Design review of a minibinder against a CheX-like domain protein

The target is a chemotaxis phosphatase CheX-like domain-containing protein from a Deltaproteobacteria bacterium: MSAVETQDILNRILSLFTNFAKLELDSFDISEEKKIYVDSLPVLFDEVFKDGIAVRFELYLPQPVYILALISKEAIYEISDRMGVALNPDFEQVRIDENALSFTVELINLMTASVADKYARKYNRRVIYSPPKVIRHIFSPNIIQGIEIRNRMANIVSYEFNFTQPNSSLKMLLIY

The starting design is a 70-residue minibinder: MSDNKNLKVIKFIRLTEDEAKTMTREEFKKRGEKVAEKWSKREGVRLKLTEFDVAEVQGKPFLVLILKAQ

A model of the two together, with the target as the first chain:
């Protein structure tokens, strides 16, 4: 099972997070041909994401593909500010405002739908995928519990985006 | 972590208007080589700058670097 074309996925992520959500890029990276043991996935979780969230999806293919999206707290609130998401009055007293969280998870869900669509076109079939699993504490053991990869050695394609606001970052891992 | 001898990294760095106008090709190359050294240290694998160019992404100039494991 191989990854979908890296360029197509990149273009969709840019469309959602820069064109639609109006984040401005400072830099971005794509890493390919990386292999790690599933239990070592947290090595890939940069400090910038510690107060953010992760959202996990499974694409239901003969060999499953997982999407793990990490987004920093700063990016969540930058998106909310630019898109006019109404925050609760106590938003500074909670770790992440629920309206900001909900909007962000919807964007990540749209990103995943686009990745699933690229797989569907590649294999000329509909690709069904799981509901989002929101993980509020990225160093929790449950972030990898649902990832089942043959021999526990995963192939990773990584997309990492740094936006112009400090610590405003998004990272998407394709794990297969 | 396994041996990542085939690792490929594509890095895009936003350039200021002045950088895009005034930096020479040799200056871009030197900047890319420093990035490759930093990434090599981070990944624990020797990465070499194999290509670089300036490209436009969403109307903004970016330095594009291709880094490949030895």

The site centres on a target strand whose Asp26, Phe28, Ile30 and Glu32 form backbone hydrogen bonds with Arg14, Phe12, Ile10 and Lys8, respectively, in the binder's first strand. All structures and binding effects here are computed by a model, not measured. Each step is compared with the parent, the best design so far, and residues belong to the binder unless marked as the target's.

1. Ile10→Asn, Phe12→Lys and Phe62→Asn together are predicted to impair binding severely. In the parent, Phe12 rests against target Phe28, and Phe62, in the third strand, against target Leu25. The variant cannot be placed reliably, perhaps because polar side chains suit this hydrophobic patch poorly.

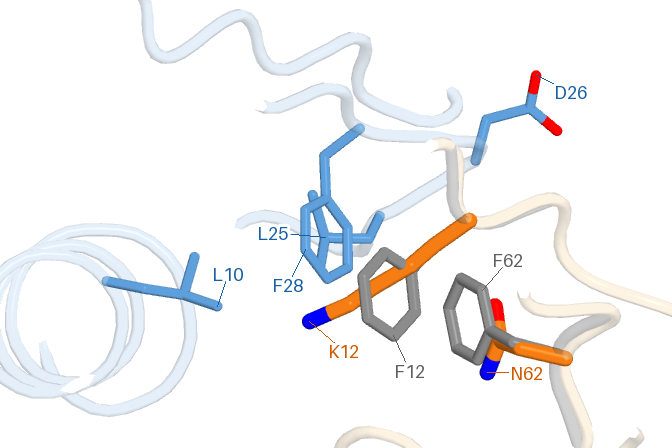
Phe12→Lys and Phe62→Asn on the parent's pose, with old side chains gray, new ones orange, and target residues including Leu25 and Phe28 blue. The close-ups each come from a single predicted structure, whose polar contacts are dashed; the discussion ignores those that don't recur across predictions.

2. With Ser2→Ile, Arg14→Lys and Glu43→Met, predicted affinity is lower. Ile2 gains contact with target Leu44, but Lys14 lacks arginine's salt bridge to target Glu24 and hydrogen bond to the target Leu25 backbone. In the second helix, Met43 gives up a salt bridge to target Lys34. Any of these losses may contribute.

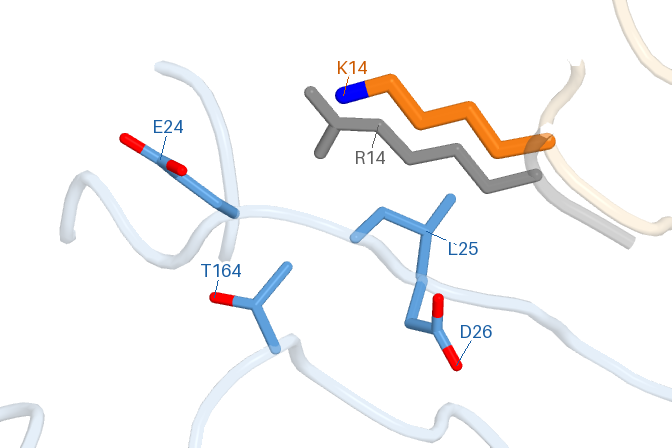
Arg14→Lys beside target Glu24, Leu25 and Asp26.

3. Phe62→Lys alone is far inferior by the score. Lysine trades the ring's packing against target Leu25 for a hydrogen bond to that residue's backbone, while Arg14 loses its own bond there. New contacts elsewhere do not compensate, suggesting that nonpolar coverage matters here.

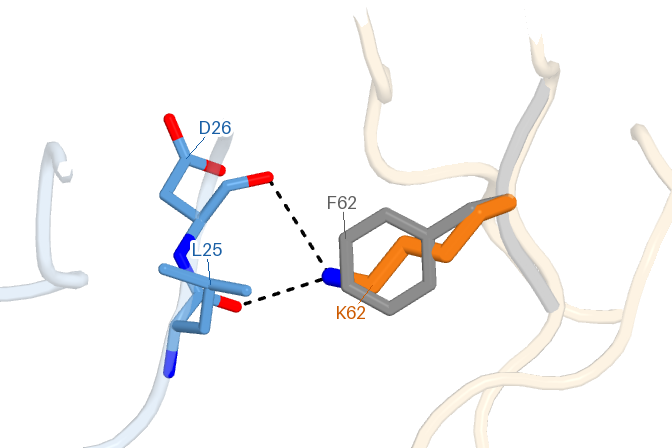
Phe62→Lys near target Leu25 and Asp26.

4. Ser2→Asp, in the N-terminal loop, is expected to reduce affinity sharply. Serine grazes target Lys35, whereas aspartate finds no lasting partner despite its complementary charge. The cost may be indirect, since Asn4 and Glu43 both lose contact with target Lys34.

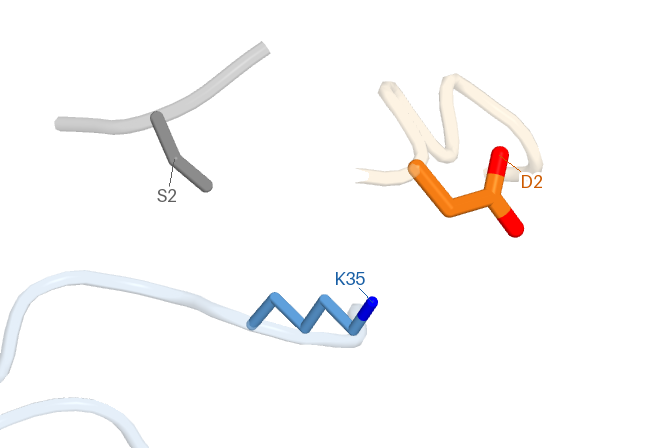
Ser2→Asp near target Lys35, with the parent laid onto the variant's pose.

5. Met1→His and Lys11→His are predicted to improve binding, and both are carried forward. Position 1 stays peripheral, while His11 keeps lysine's packing against target Asp29 without the salt bridge. Leu7 takes over from Asn4 against target Lys34, Val57 meets target Phe28, and Gln58 hydrogen-bonds to the target Leu14 backbone. These surrounding changes may explain the gain.

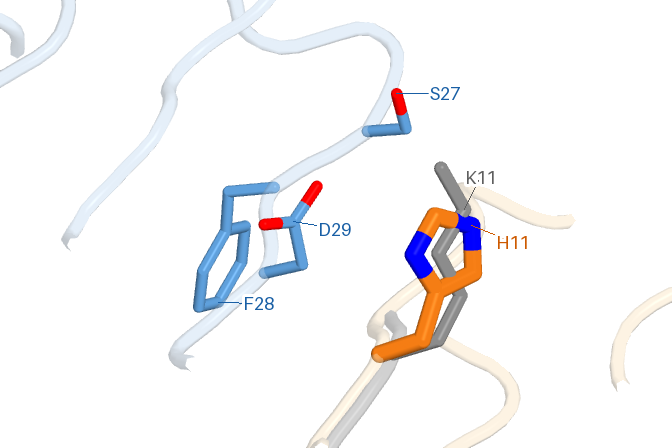
Lys11→His beside target Ser27, Phe28 and Asp29.

6. Predicted affinity is much lower with Leu7→Phe, Ile13→Phe and Arg14→Asn. The new rings add packing against target Ser31 and Ser27, respectively. Asn14 keeps the strand pairing but loses the links to target Glu24 and Leu25. Either added bulk or the short polar side chain could be responsible.

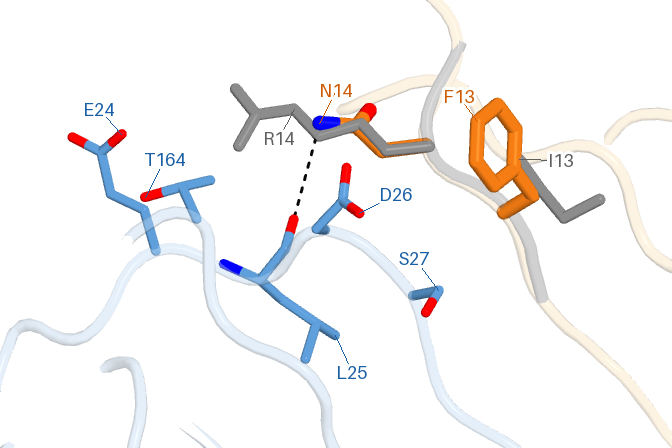
Arg14→Asn and Ile13→Phe along target Glu24 to Ser27.

7. The loop replacements Asp3→Ser and Asn4→Thr are markedly inferior by the score. Ser3 gains a backbone hydrogen bond with target Lys35, while Thr4 lies against target Lys34 instead of bonding to the target Lys35 backbone. This modest exchange does not explain so large a drop.

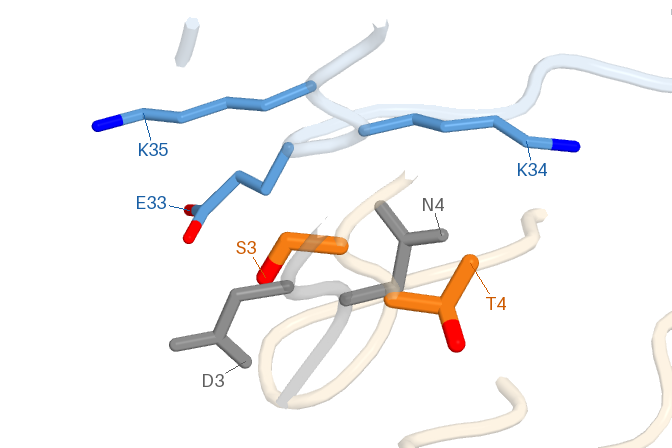
Asn4→Thr and Asp3→Ser near target Glu33, Lys34 and Lys35.

8. Arg14→Asp alone is predicted to impair binding greatly. No dependable pose emerges. An acid replaces the side chain that pairs with target Glu24 and lies against target Asp26, so repulsion among carboxylates is a likely cause.

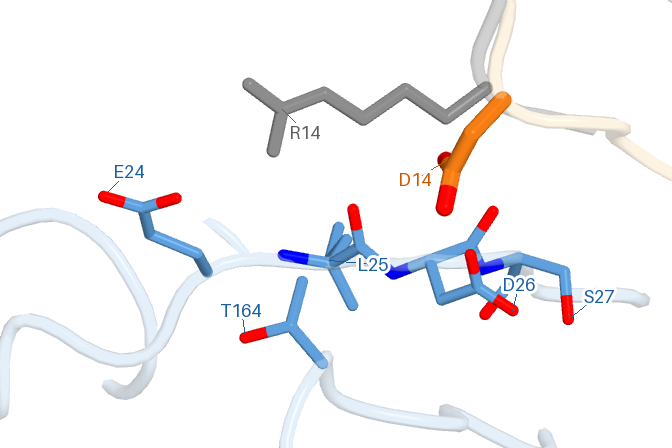
Arg14→Asp on the parent's pose, near target Glu24 and Asp26.

9. Leu7→Phe, Phe12→Trp and Arg14→Leu are expected to reduce affinity substantially. The model finds no convincing placement, leaving the new contacts unknown. Larger side chains at 7 and 12 might crowd target Lys34 and Phe28, and leucine cannot form a salt bridge, but the effects are not separated.

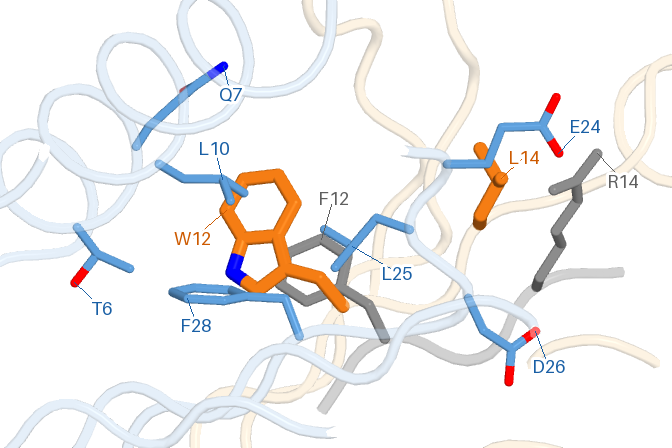
Phe12→Trp and Arg14→Leu with target Leu10, Glu24, Asp26 and Phe28.

10. Val57→Lys, in the second strand, is inferior by the score. Valine sits against target Phe28, whereas lysine only skims that ring and target Gln7, Leu10 and Asn11. A compact nonpolar side chain seems to fit here better than a long charged one.

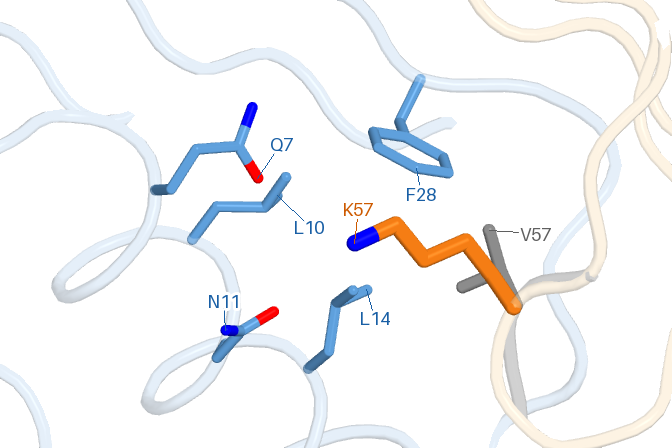
Val57→Lys among target Gln7, Leu10, Asn11 and Phe28.

11. With Leu7→Val and Phe62→Leu, predicted affinity is far lower. In the parent, Leu7 contacts target Lys34, and Phe62 spans target Leu25 and Phe28. Smaller side chains may leave gaps, although the variant's pose is too uncertain to show this.

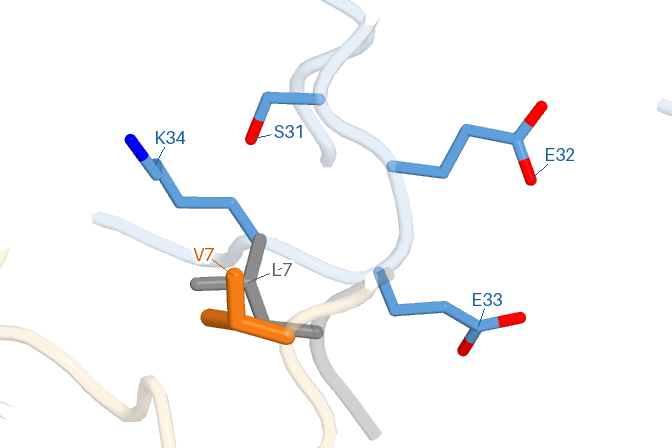
Leu7→Val beside target Ser31 to Lys34.

12. Asn6→Phe with Phe12→Lys is predicted to impair binding heavily. Asn6 only brushes target Glu32 and Glu33 in the parent, so suspicion falls mainly on putting a charge against target Phe28. With two replacements and no reliable pose, that remains an inference.

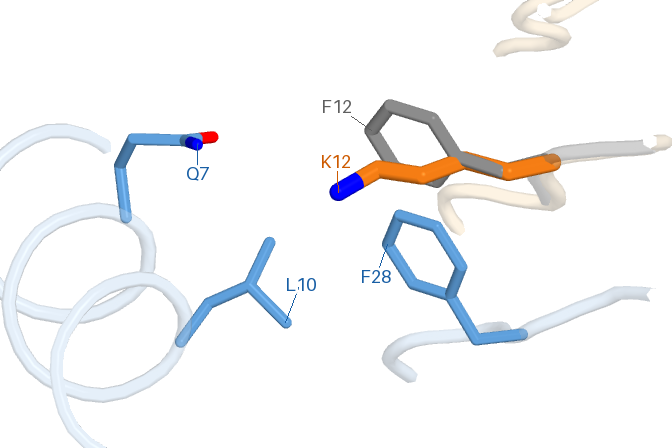
Phe12→Lys on the parent's pose, near target Gln7, Leu10 and Phe28.

13. The combination Leu7→Tyr, Phe12→Leu and Phe62→Tyr is far inferior by the score. Tyr7 adds contact with target Ser31, and Leu12 retains both pairing and packing with target Phe28. However, Tyr62 and Val57 no longer lie against that ring, suggesting a loosened hydrophobic cluster.

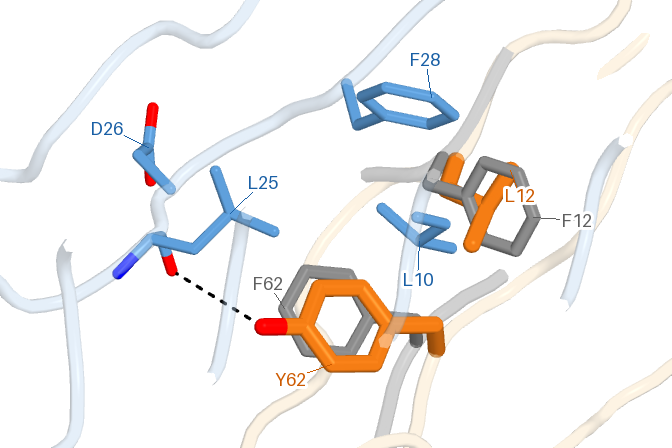
Phe12→Leu and Phe62→Tyr around target Leu25 and Phe28.

14. Leu7→Phe, Ile10→Ser and Arg14→Glu are expected to reduce affinity strongly. The complex cannot be modelled with confidence. Glu14 again brings negative charge toward target Glu24 and Asp26, and serine, a weaker strand former than isoleucine, may unsettle the pairing with target Ile30.

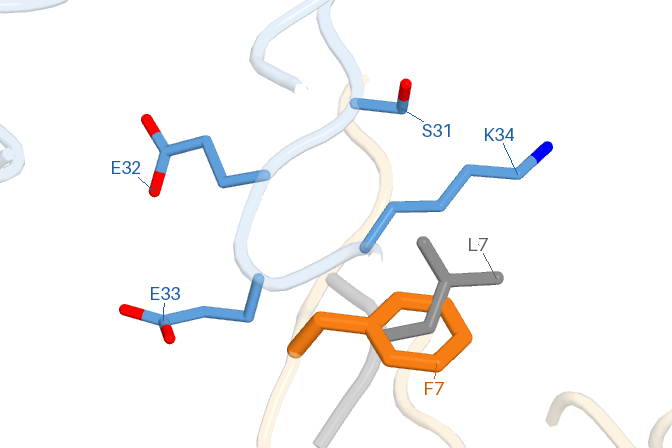
Leu7→Phe on the parent's pose, beside target Ser31 to Lys34.

15. Predicted affinity is higher with Ile13→Gln, which joins the parent. Both side chains make only glancing contact with target Asp26 and Ser27, so local contacts do not explain the gain. It may arise elsewhere: His11 and Trp39 now hydrogen-bond to target Asp29, and Asn4 regains packing against target Lys34.

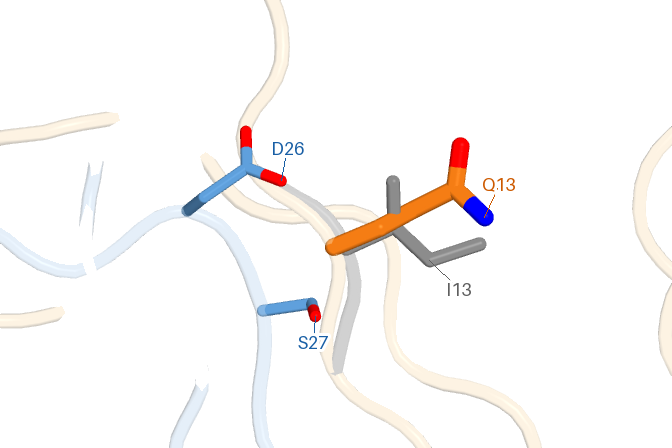
Ile13→Gln next to target Asp26 and Ser27.

16. Leu7→Ile and Arg14→Glu are predicted to impair binding severely. Ile7 loses the packing against target Lys34. Glu14 keeps only its backbone bond to target Asp26, and Phe62 parts from target Leu25. This fits the charge repulsion inferred in step 8, though Ile7 may share the cost.

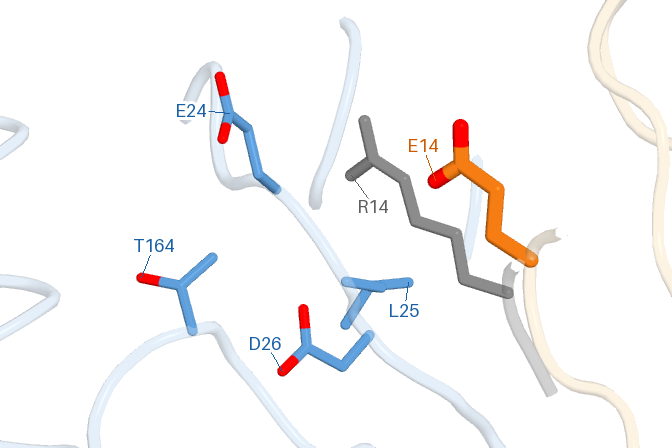
Arg14→Glu near target Glu24, Leu25 and Asp26.

17. Ile10→Leu, Arg42→Tyr and Phe62→Leu give a design that is greatly inferior by the score. Leu10 preserves the pairing with target Ile30. In the second helix, Tyr42 swaps salt bridges to target Asp46 and Glu160 for a hydrogen bond to the former, while Leu62 scarcely reaches target Leu25 and leaves target Phe28. These losses probably outweigh any relief from removing a positive charge near target Lys171.

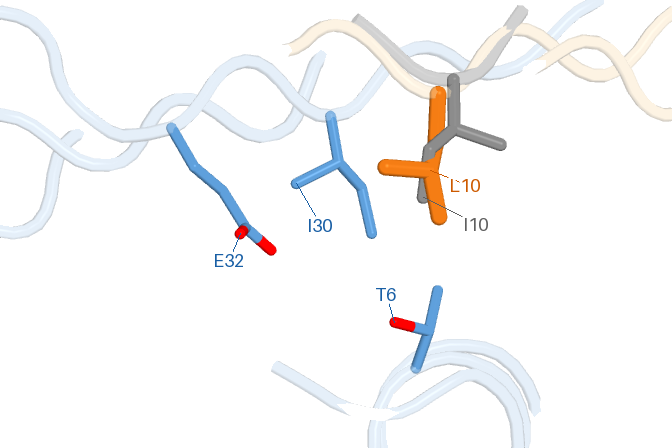
Ile10→Leu with target Thr6, Ile30 and Glu32.

18. Lys8→Ile, Phe12→His and Arg14→Leu are expected to enhance affinity, and all are kept. Each preserves its backbone pairing. His12 still lies against target Phe28 and adds a hydrogen bond to its backbone, while Leu14 rests on target Asp26 without the salt bridge to target Glu24. Histidine's polar ring and isoleucine's strand preference may help, but no replacement is tested alone.

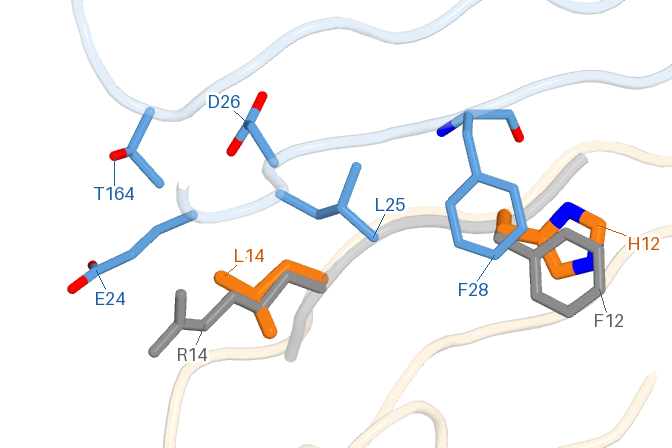
Phe12→His and Arg14→Leu beside target Glu24, Asp26 and Phe28.

The best design comes from step 18 and is far superior to the start by the score: HSDNKNLIVIHHQLLTEDEAKTMTREEFKKRGEKVAEKWSKREGVRLKLTEFDVAEVQGKPFLVLILKAQ

It carries Met1→His, Lys8→Ile, Lys11→His, Phe12→His, Ile13→Gln and Arg14→Leu, and its interface is modelled with confidence.

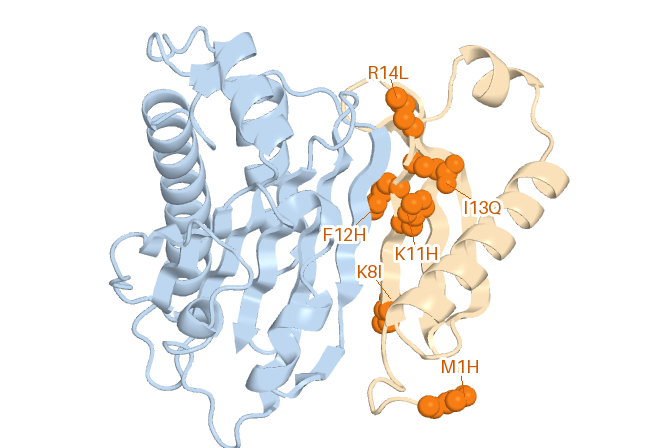
The final complex, with the target pale blue, the binder pale orange, and side chains that differ from the start as orange spheres.

The predictions favor a binder strand paired through positions 8, 10, 12 and 14 with target Glu32, Ile30, Phe28 and Asp26. Around target Leu25 and Phe28, they favor phenylalanine at 62, a compact nonpolar residue such as valine at 57, and histidine or phenylalanine at 12. Position 14 need not be positive, since leucine serves alongside Ile8 and His12, and glutamine is preferred to isoleucine at 13. At the rim, the favored design sets His11 and Trp39 against target Asp29, Asn4, Leu7 and Glu43 around target Lys34, Arg42 by target Asp46 and Glu160, and Lys60 by target Glu24.

The clearest things to avoid are an acid at 14, lysine at 57 or 62, and aspartate at 2. Every variant replacing Leu7, or placing lysine, leucine or tryptophan at 12, also has much lower predicted affinity, though always in combination with other replacements.